Q: The target is an antibiotic biosynthesis monooxygenase from Actinomycetota: MAGIVHIPFYATVFRGDKLEAALAELGPLTLRYGATQYAVHRNRDDRYKILFMATFEDKGGWDRFWDGPEARHFRAANQSYFQVPLVYTWNDLVVEGRFEPEPARAGLGNGREPGELGDVA

The starting binder is a nanobody: QVQLVESGGALVQPGGSLRLSCAASGFGSITLASRWYRQAPGKEREWVAYILRKTGRTSYEDSVKGRFTISRDDARNTVYLQMNSLKPEDTAVYYCAKFILDPDLYAGYSWGQGTQVTVSS

Predicted complex (target, then binder):
Amino acid sequence: MAGIVHIPFYATVFRGDKLEAALAELGPLTLRYGATQYAVHRNRDDRYKILFMATFEDKGGWDRFWDGPEARHFRAANQSYFQVPLVYTWNDLVVEGRFEPEPARAGLGNGREPGELGDVA
Amino acid sequence: QVQLVESGGALVQPGGSLRLSCAASGFGSITLASRWYRQAPGKEREWVAYILRKTGRTSYEDSVKGRFTISRDDARNTVYLQMNSLKPEDTAVYYCAKFILDPDLYAGYSWGQGTQVTVSS
């Protein structure tokens, strides 16, 4: 069953920028373990709060990633940048959507002006 | 394989400016983030600046904030470091690093060879 992991990170004093950079690099490392999406969001009102999210087709992919060498290295190398304990949650995807408006008029169609030899557009 | 080439390092007087460039070449790989590091003789390599590809977010080491600006030109696959108000303490070899996602979904760093910046009277 597909789902999404949420890990709320809280930076230690003066480490918010370092934590953000480390998390931005952690995200792509999930892709080889079957992640289909990842995102890192930094709270606008509290710059110490940074949310890591990754979507997997099954929990096994997440477990292999989180217990794997890249995630273990991330935790060891960056442990001074965030407060512990880390508590992640596994969440069901209930609904997702994107709005993609029509592209701006970039290619002109053949067929010209309505005001001329006919409305050819 | 991605290859990185830095350029723009020079000898300048205190208060001067330099622009470093880092161009990448390679097939099918995507730069997810770019960083500048520096290493002075006898010192550990230190982070200077970074920029994320997707959002354009930037971050800087405290000692260079307000003086250095990282930027990118995606069409040329090039990242820049504009260095203003240079100080003797900025003397170092400057390294470009890029966090690369290859077509097989492996993600990792590629490093340049470095360019020397010397700030002295």

How does it sit on the target?

A: It covers a mostly helical stretch with acidic and nonpolar patches. Numbering runs sequentially along each chain, without an antibody scheme. Binder Arg35, Arg57 and Lys65 form salt bridges with target Glu25, Glu20 and Asp17, respectively. CDR2 rests against target Ala21 and Ala24, while CDR3 reaches from target Glu25 across Pro28 and Leu31 to Arg32. All structures and binding effects here are computed, not measured.

Q: What does p.Arg35Asn + p.Ala107Ile do?

A: Binder Arg35 in CDR1 pairs with target Glu25, and binder Ala107 in CDR3 only grazes target Pro28 and Leu29. The mutant is predicted to destabilize the complex severely and is set aside. No reliable pose emerges. Losing the charge pair could be responsible, as could crowding by isoleucine.

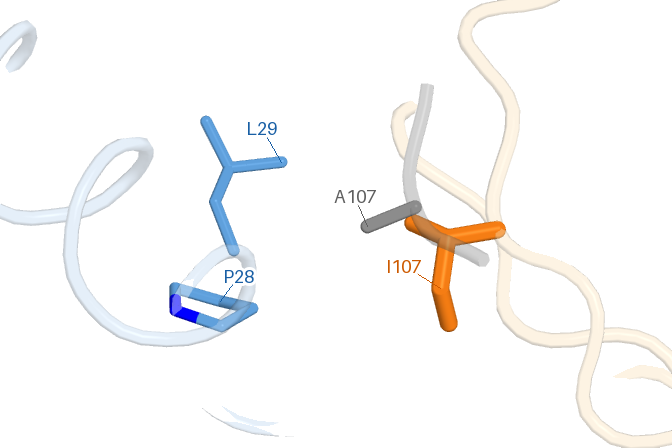
The p.Ala107Ile site beside target Pro28 and Leu29, with the old side chain gray, the new one orange and target residues blue. In every panel, a dashed line is a polar contact in that particular model; only those that persist from model to model count as bonds in the text.

Q: And p.Ala33Met?

A: Binder Ala33 in CDR1 has no lasting target contact. Predicted affinity increases, and this becomes the parent sequence, on which further mutations are made. Methionine lies against target Ala21 and Glu25, probably filling space that alanine cannot reach. Binder Tyr50 and Ser59 also gain contacts with target Asp17, and binder Leu52 moves from target Ala24 to Glu20.

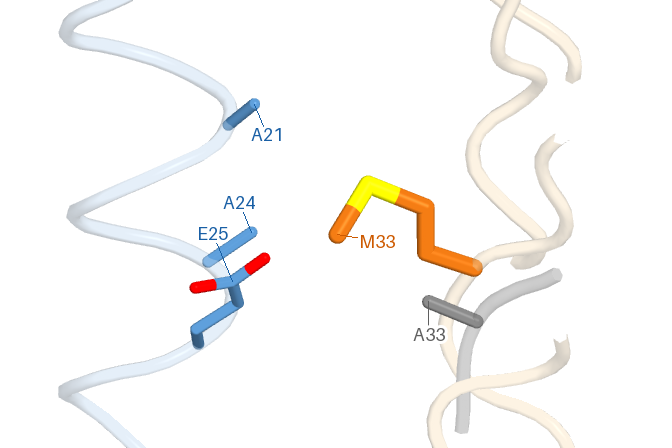
The p.Ala33Met site with target Ala21, Ala24 and Glu25.

Q: How does p.Ser29Phe + p.Leu105Gly fare?

A: Binder Ser29 in CDR1 has no steady partner, whereas Leu105 in CDR3 leans on target Leu31 and Arg32. The pair is computed to be strongly unfavorable and is dropped. Its placement is uncertain. Glycine removes a nonpolar side chain and may loosen the loop, though this mutant alone cannot separate the mutations.

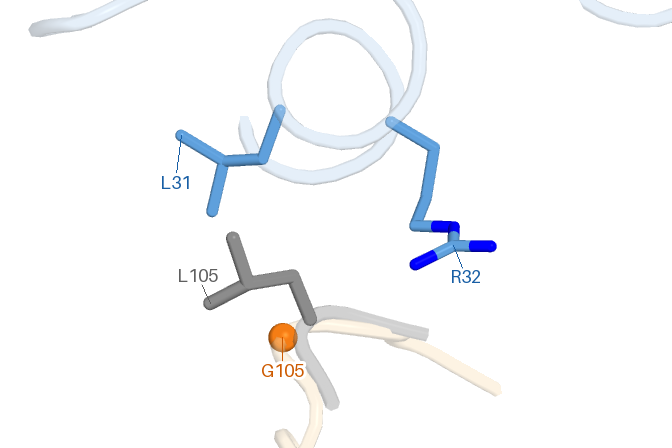
The p.Leu105Gly site with target Leu31 and Arg32.

Q: What about p.Tyr50Glu + p.Ser59Arg?

A: Both sit in CDR2. Binder Tyr50 touches target Ala21 and hydrogen-bonds to target Glu20 and the Asp17 backbone, while binder Ser59 also hydrogen-bonds to that aspartate. Predicted affinity decreases sharply, so the parent sequence stays. There is no dependable pose, but glutamate would replace an aromatic ring with a negative charge beside acidic residues, and arginine may not fit where serine does.

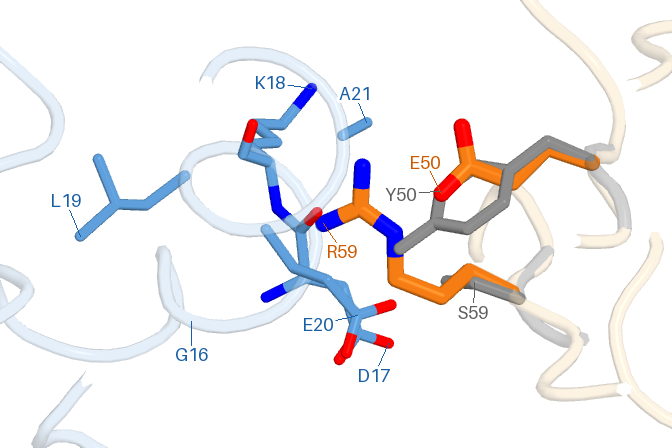
The p.Tyr50Glu + p.Ser59Arg sites with target Asp17, Glu20 and Ala21.

Q: And p.Ser59Arg + p.Tyr109Trp?

A: Binder Ser59 hydrogen-bonds to target Asp17, and binder Tyr109 in CDR3 does the same to target Glu25. This mutant is expected to reduce affinity greatly and is not kept. It finds no convincing position. Both mutations trade a hydroxyl for bulk, which may spoil a close polar fit even though arginine complements the target's charge.

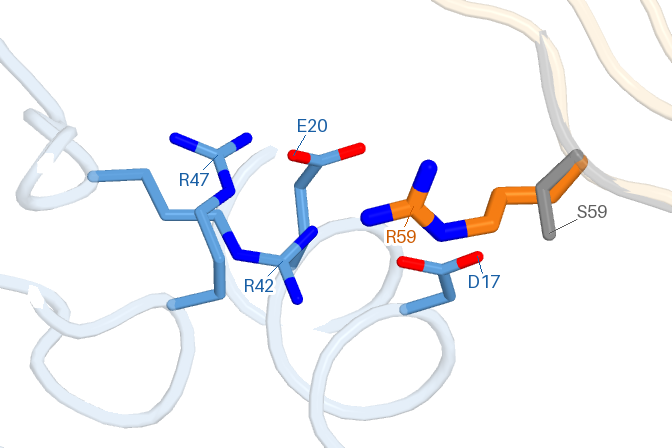
The p.Ser59Arg site with target Asp17, Glu20, Arg42 and Arg47.

Q: What happens with p.Ser29Phe + p.Pro103Arg?

A: Neither binder Ser29 nor Pro103 in CDR3 consistently touches the target. Together the mutations are predicted to stabilize the complex, and both enter the parent sequence. The pose shifts, with the binder Phe29 backbone hydrogen-bonding to that of target Gly115, and binder Arg103 meeting target Leu117. These partners lie in a probably flexible tail, so the explanation is tentative. Since Phe29 is tolerated here, p.Leu105Gly looks the likelier cause of the earlier loss.

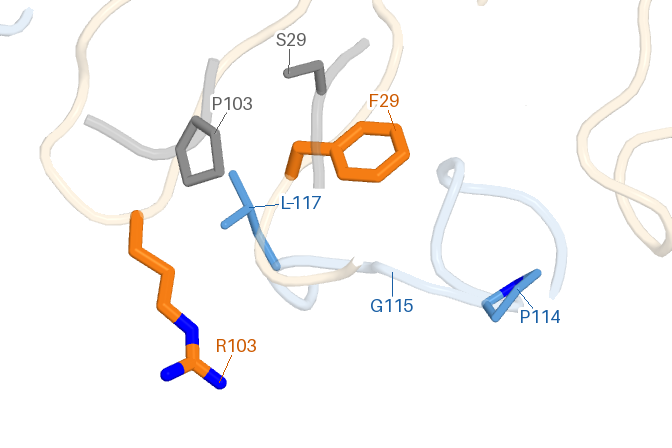
The p.Ser29Phe + p.Pro103Arg sites with target Pro114, Gly115 and Leu117.

Q: What is the effect of p.Phe99His?

A: Binder Phe99 in CDR3 rests against target Glu25 and Pro28. The mutation is computed to be highly unfavorable, so phenylalanine stays. No trustworthy pose results. Histidine is also aromatic but smaller and more polar, suggesting that this spot needs a broad nonpolar face.

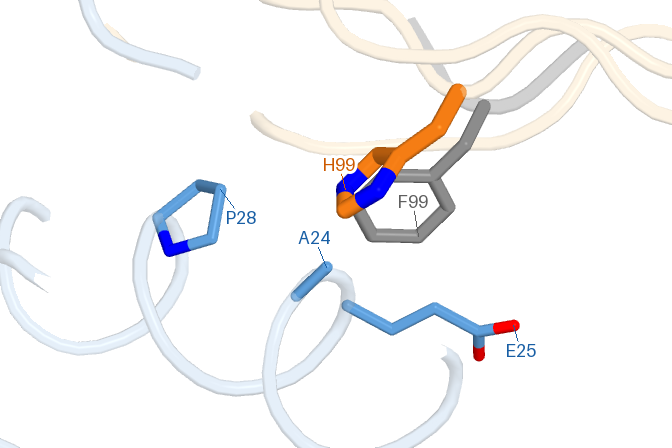
The p.Phe99His site with target Ala24, Glu25 and Pro28.

Q: And p.Leu32Trp + p.Arg53Thr?

A: Binder Leu32 in CDR1 contacts target Pro28, while binder Arg53 in CDR2 just brushes target Asn110 and Gly111. Predicted affinity decreases steeply, and neither is retained. The binding arrangement is unresolved. Tryptophan may be too large beside the proline, although threonine could contribute.

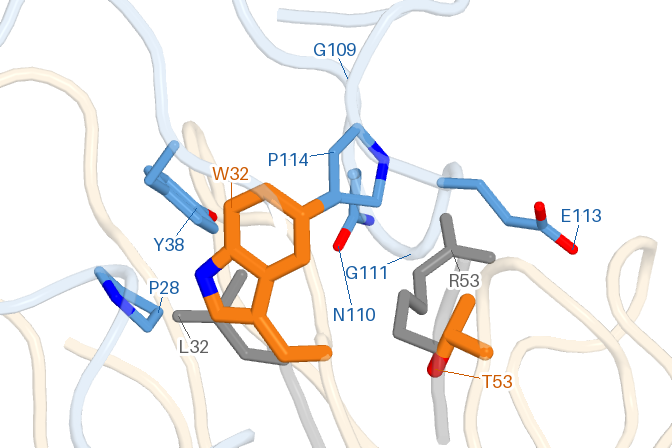
The p.Leu32Trp + p.Arg53Thr sites with target Pro28, Tyr38, Asn110 and Gly111.

Q: How about p.Leu101Gln + p.Leu105Gly?

A: Both CDR3 leucines cover target Leu31, and binder Leu105 also reaches target Arg32. The mutant is predicted to destabilize the complex greatly and is discarded. It cannot be placed reliably. Stripping the nonpolar cover from the target leucine is a plausible cause, consistent with the other mutant carrying p.Leu105Gly.

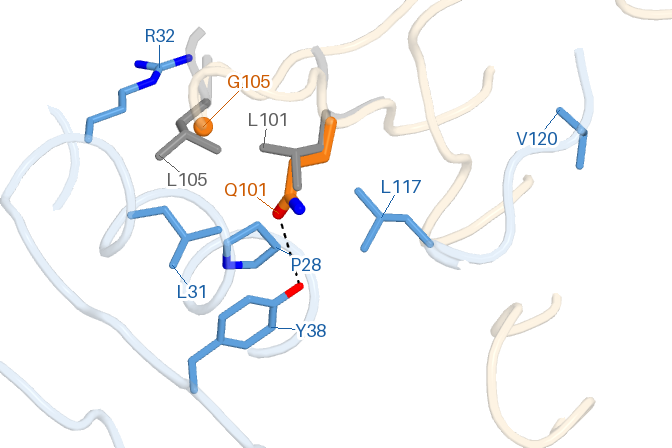
The p.Leu101Gln + p.Leu105Gly sites with target Pro28, Leu31 and Arg32.

Q: What does p.Thr31Ile + p.Leu32Val do?

A: In CDR1, binder Thr31 has no regular partner and Leu32 touches target Pro28. The pair is expected to enhance affinity and joins the parent sequence. The pose adjusts, with valine keeping the proline contact and isoleucine making no steady one. A compact side chain may let the loop settle better, but the contacts do not show which mutation matters.

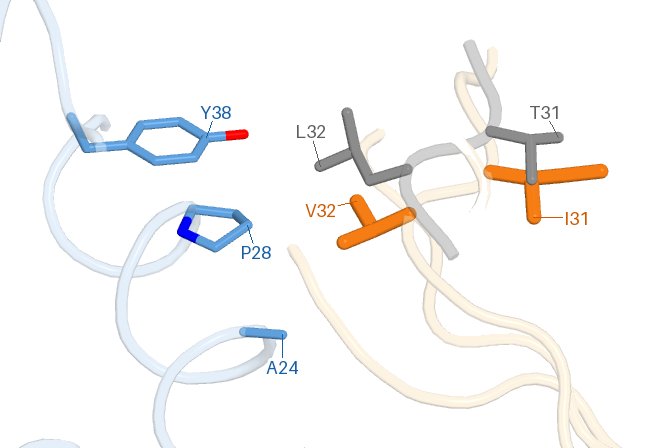
The p.Thr31Ile + p.Leu32Val sites with target Ala24, Pro28 and Tyr38.

Q: And p.Tyr50Lys?

A: Binder Tyr50 lies against target Asp17 and Ala21, hydrogen-bonding to the Asp17 backbone and to target Glu20. A large decrease in predicted affinity follows, so tyrosine remains. The mutant has no well-defined pose. Lysine might seem suited to an acidic patch, but charge apparently cannot replace the ring and its hydroxyl.

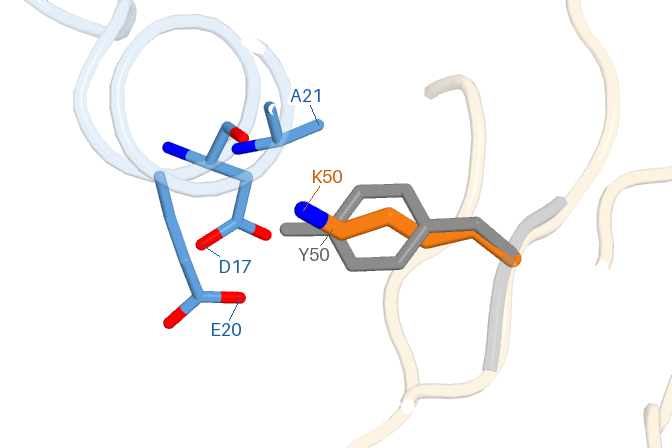
The p.Tyr50Lys site with target Asp17, Glu20 and Ala21.

Q: What about p.Leu52Tyr + p.Phe99Asn?

A: Binder Leu52 in CDR2 touches target Glu20, and binder Phe99 covers target Glu25 and Pro28. This combination is computed to be very unfavorable and is left behind. Its docking is uncertain. As with histidine, a smaller polar replacement for Phe99 could explain the loss, so tyrosine's own effect is unknown.

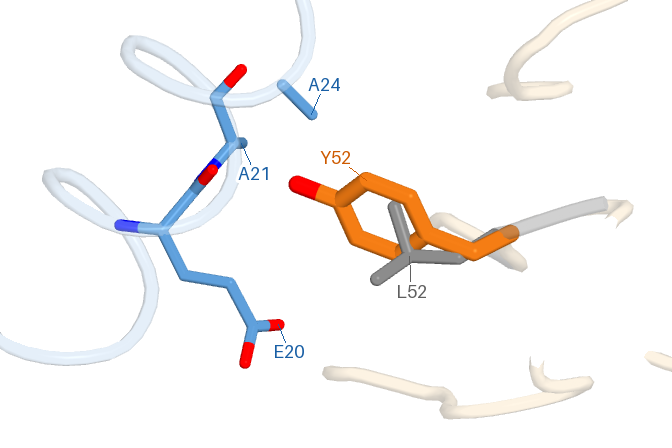
The p.Leu52Tyr site with target Glu20, Ala21 and Ala24.

Q: How does p.Lys54Arg + p.Arg57Lys compare?

A: In CDR2, binder Lys54 has no persistent contact. Binder Arg57 forms salt bridges with target Asp17 and Glu20, close to the like charges of target Arg42 and Arg47. Predicted affinity is essentially unchanged, and the parent sequence stands. Despite a shifted pose, binder Lys57 keeps the bridges and stays near target Arg42, while binder Arg54 remains unengaged. Either positive side chain seems to serve at position 57.

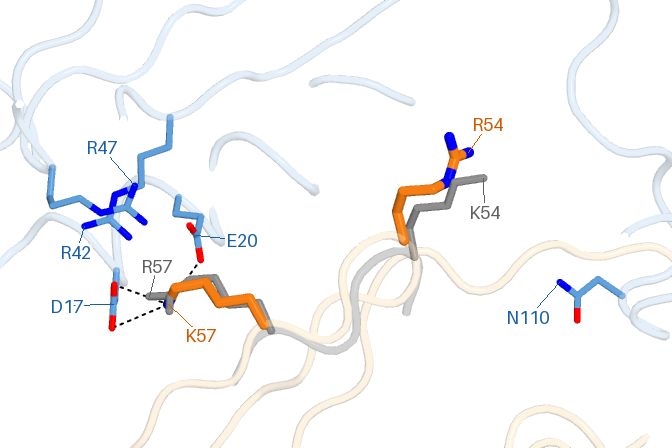
The p.Lys54Arg + p.Arg57Lys sites with target Asp17, Glu20, Arg42 and Arg47.

Q: And p.Met33Leu + p.Leu105Met?

A: Binder Met33 spans target Ala21 and Glu25, and binder Leu105 meets target Leu31 and Arg32. The mutant is expected to reduce affinity and is not adopted. Binder Met105 keeps the same partners, but Leu33 no longer reaches target Glu25. As the pose moves, binder Val32 trades target Pro28 for Ala24, and binder Leu101 picks up that proline. Shorter reach at position 33 is a plausible cause, though it is not isolated.

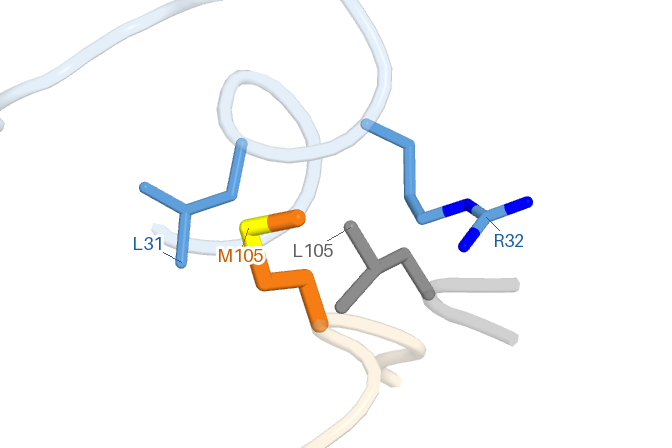
The p.Leu105Met site with target Leu31 and Arg32.

Q: What happens with p.Val32Phe?

A: Binder Val32 sits against target Pro28. Phenylalanine is predicted to destabilize the complex substantially, so valine is kept. The ring still touches the proline, but the pose shifts. Together with the tryptophan mutant, this suggests that bulk here disturbs the fit of the wider interface.

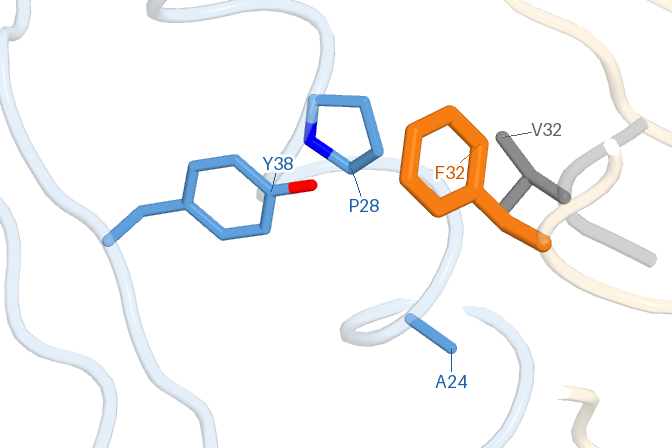
The p.Val32Phe site with target Ala24, Pro28 and Tyr38.

Q: And p.Arg53Tyr?

A: In the current parent sequence, binder Arg53 has no stable target contact. The mutation is computed to be favorable and is carried forward. The pose changes, yet tyrosine gains no steady partner either, so the contacts do not explain the improvement.

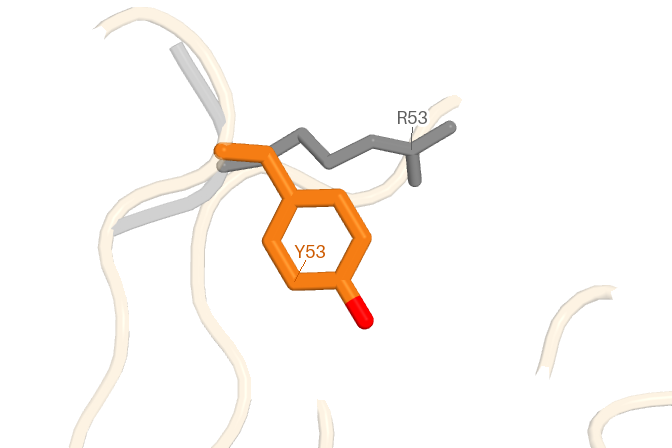
The p.Arg53Tyr site, with no target residue close enough to be drawn.

Q: Which design ranks highest overall?

A: The one carrying p.Ser29Phe + p.Thr31Ile + p.Leu32Val + p.Ala33Met + p.Arg53Tyr + p.Pro103Arg. Its predicted affinity is far above that of the start, and its interface is modelled with confidence, although the contacts with target Gly115 and Leu117 are no longer part of it.

Its sequence is: QVQLVESGGALVQPGGSLRLSCAASGFGFIIVMSRWYRQAPGKEREWVAYILYKTGRTSYEDSVKGRFTISRDDARNTVYLQMNSLKPEDTAVYYCAKFILDRDLYAGYSWGQGTQVTVSS

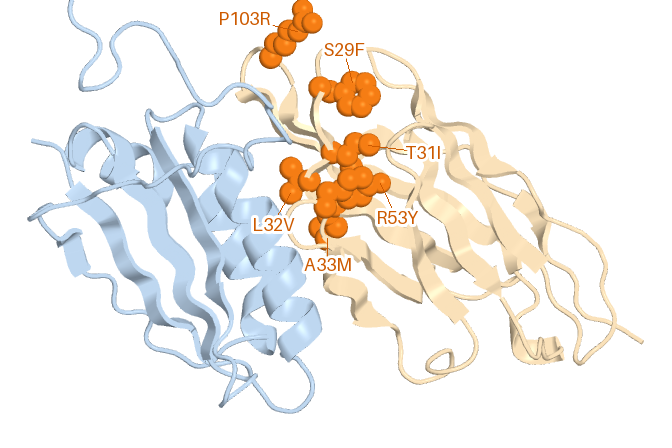
The whole final complex, with the target pale blue, the binder pale orange and side chains that differ from the start as orange spheres.

Q: What does this target want from a binder?

A: Around target Asp17, Glu20 and Glu25, the predictions favor well-placed positive charges and hydroxyls: binder Arg35, arginine or lysine at 57, and Tyr50, Ser59 and Tyr109. They also favor nonpolar side chains matched to the space available. On the binder, that means a long methionine at 33, a compact residue at 32 and phenylalanine at 99, with the leucines at 101 and 105 covering target Leu31. Binder Tyr106 and the Asp104 backbone hydrogen-bond to target Arg32, though neither position is varied. Tyrosine is preferred to arginine at binder position 53 for reasons that remain unclear.

The clearest things to avoid in the binder are a large aromatic at 32, a smaller polar residue at 99 and a charged replacement for Tyr50. Glycine at 105, arginine at 59 and loss of Arg35 also look unfavorable in the predictions, but that evidence comes only from paired mutations.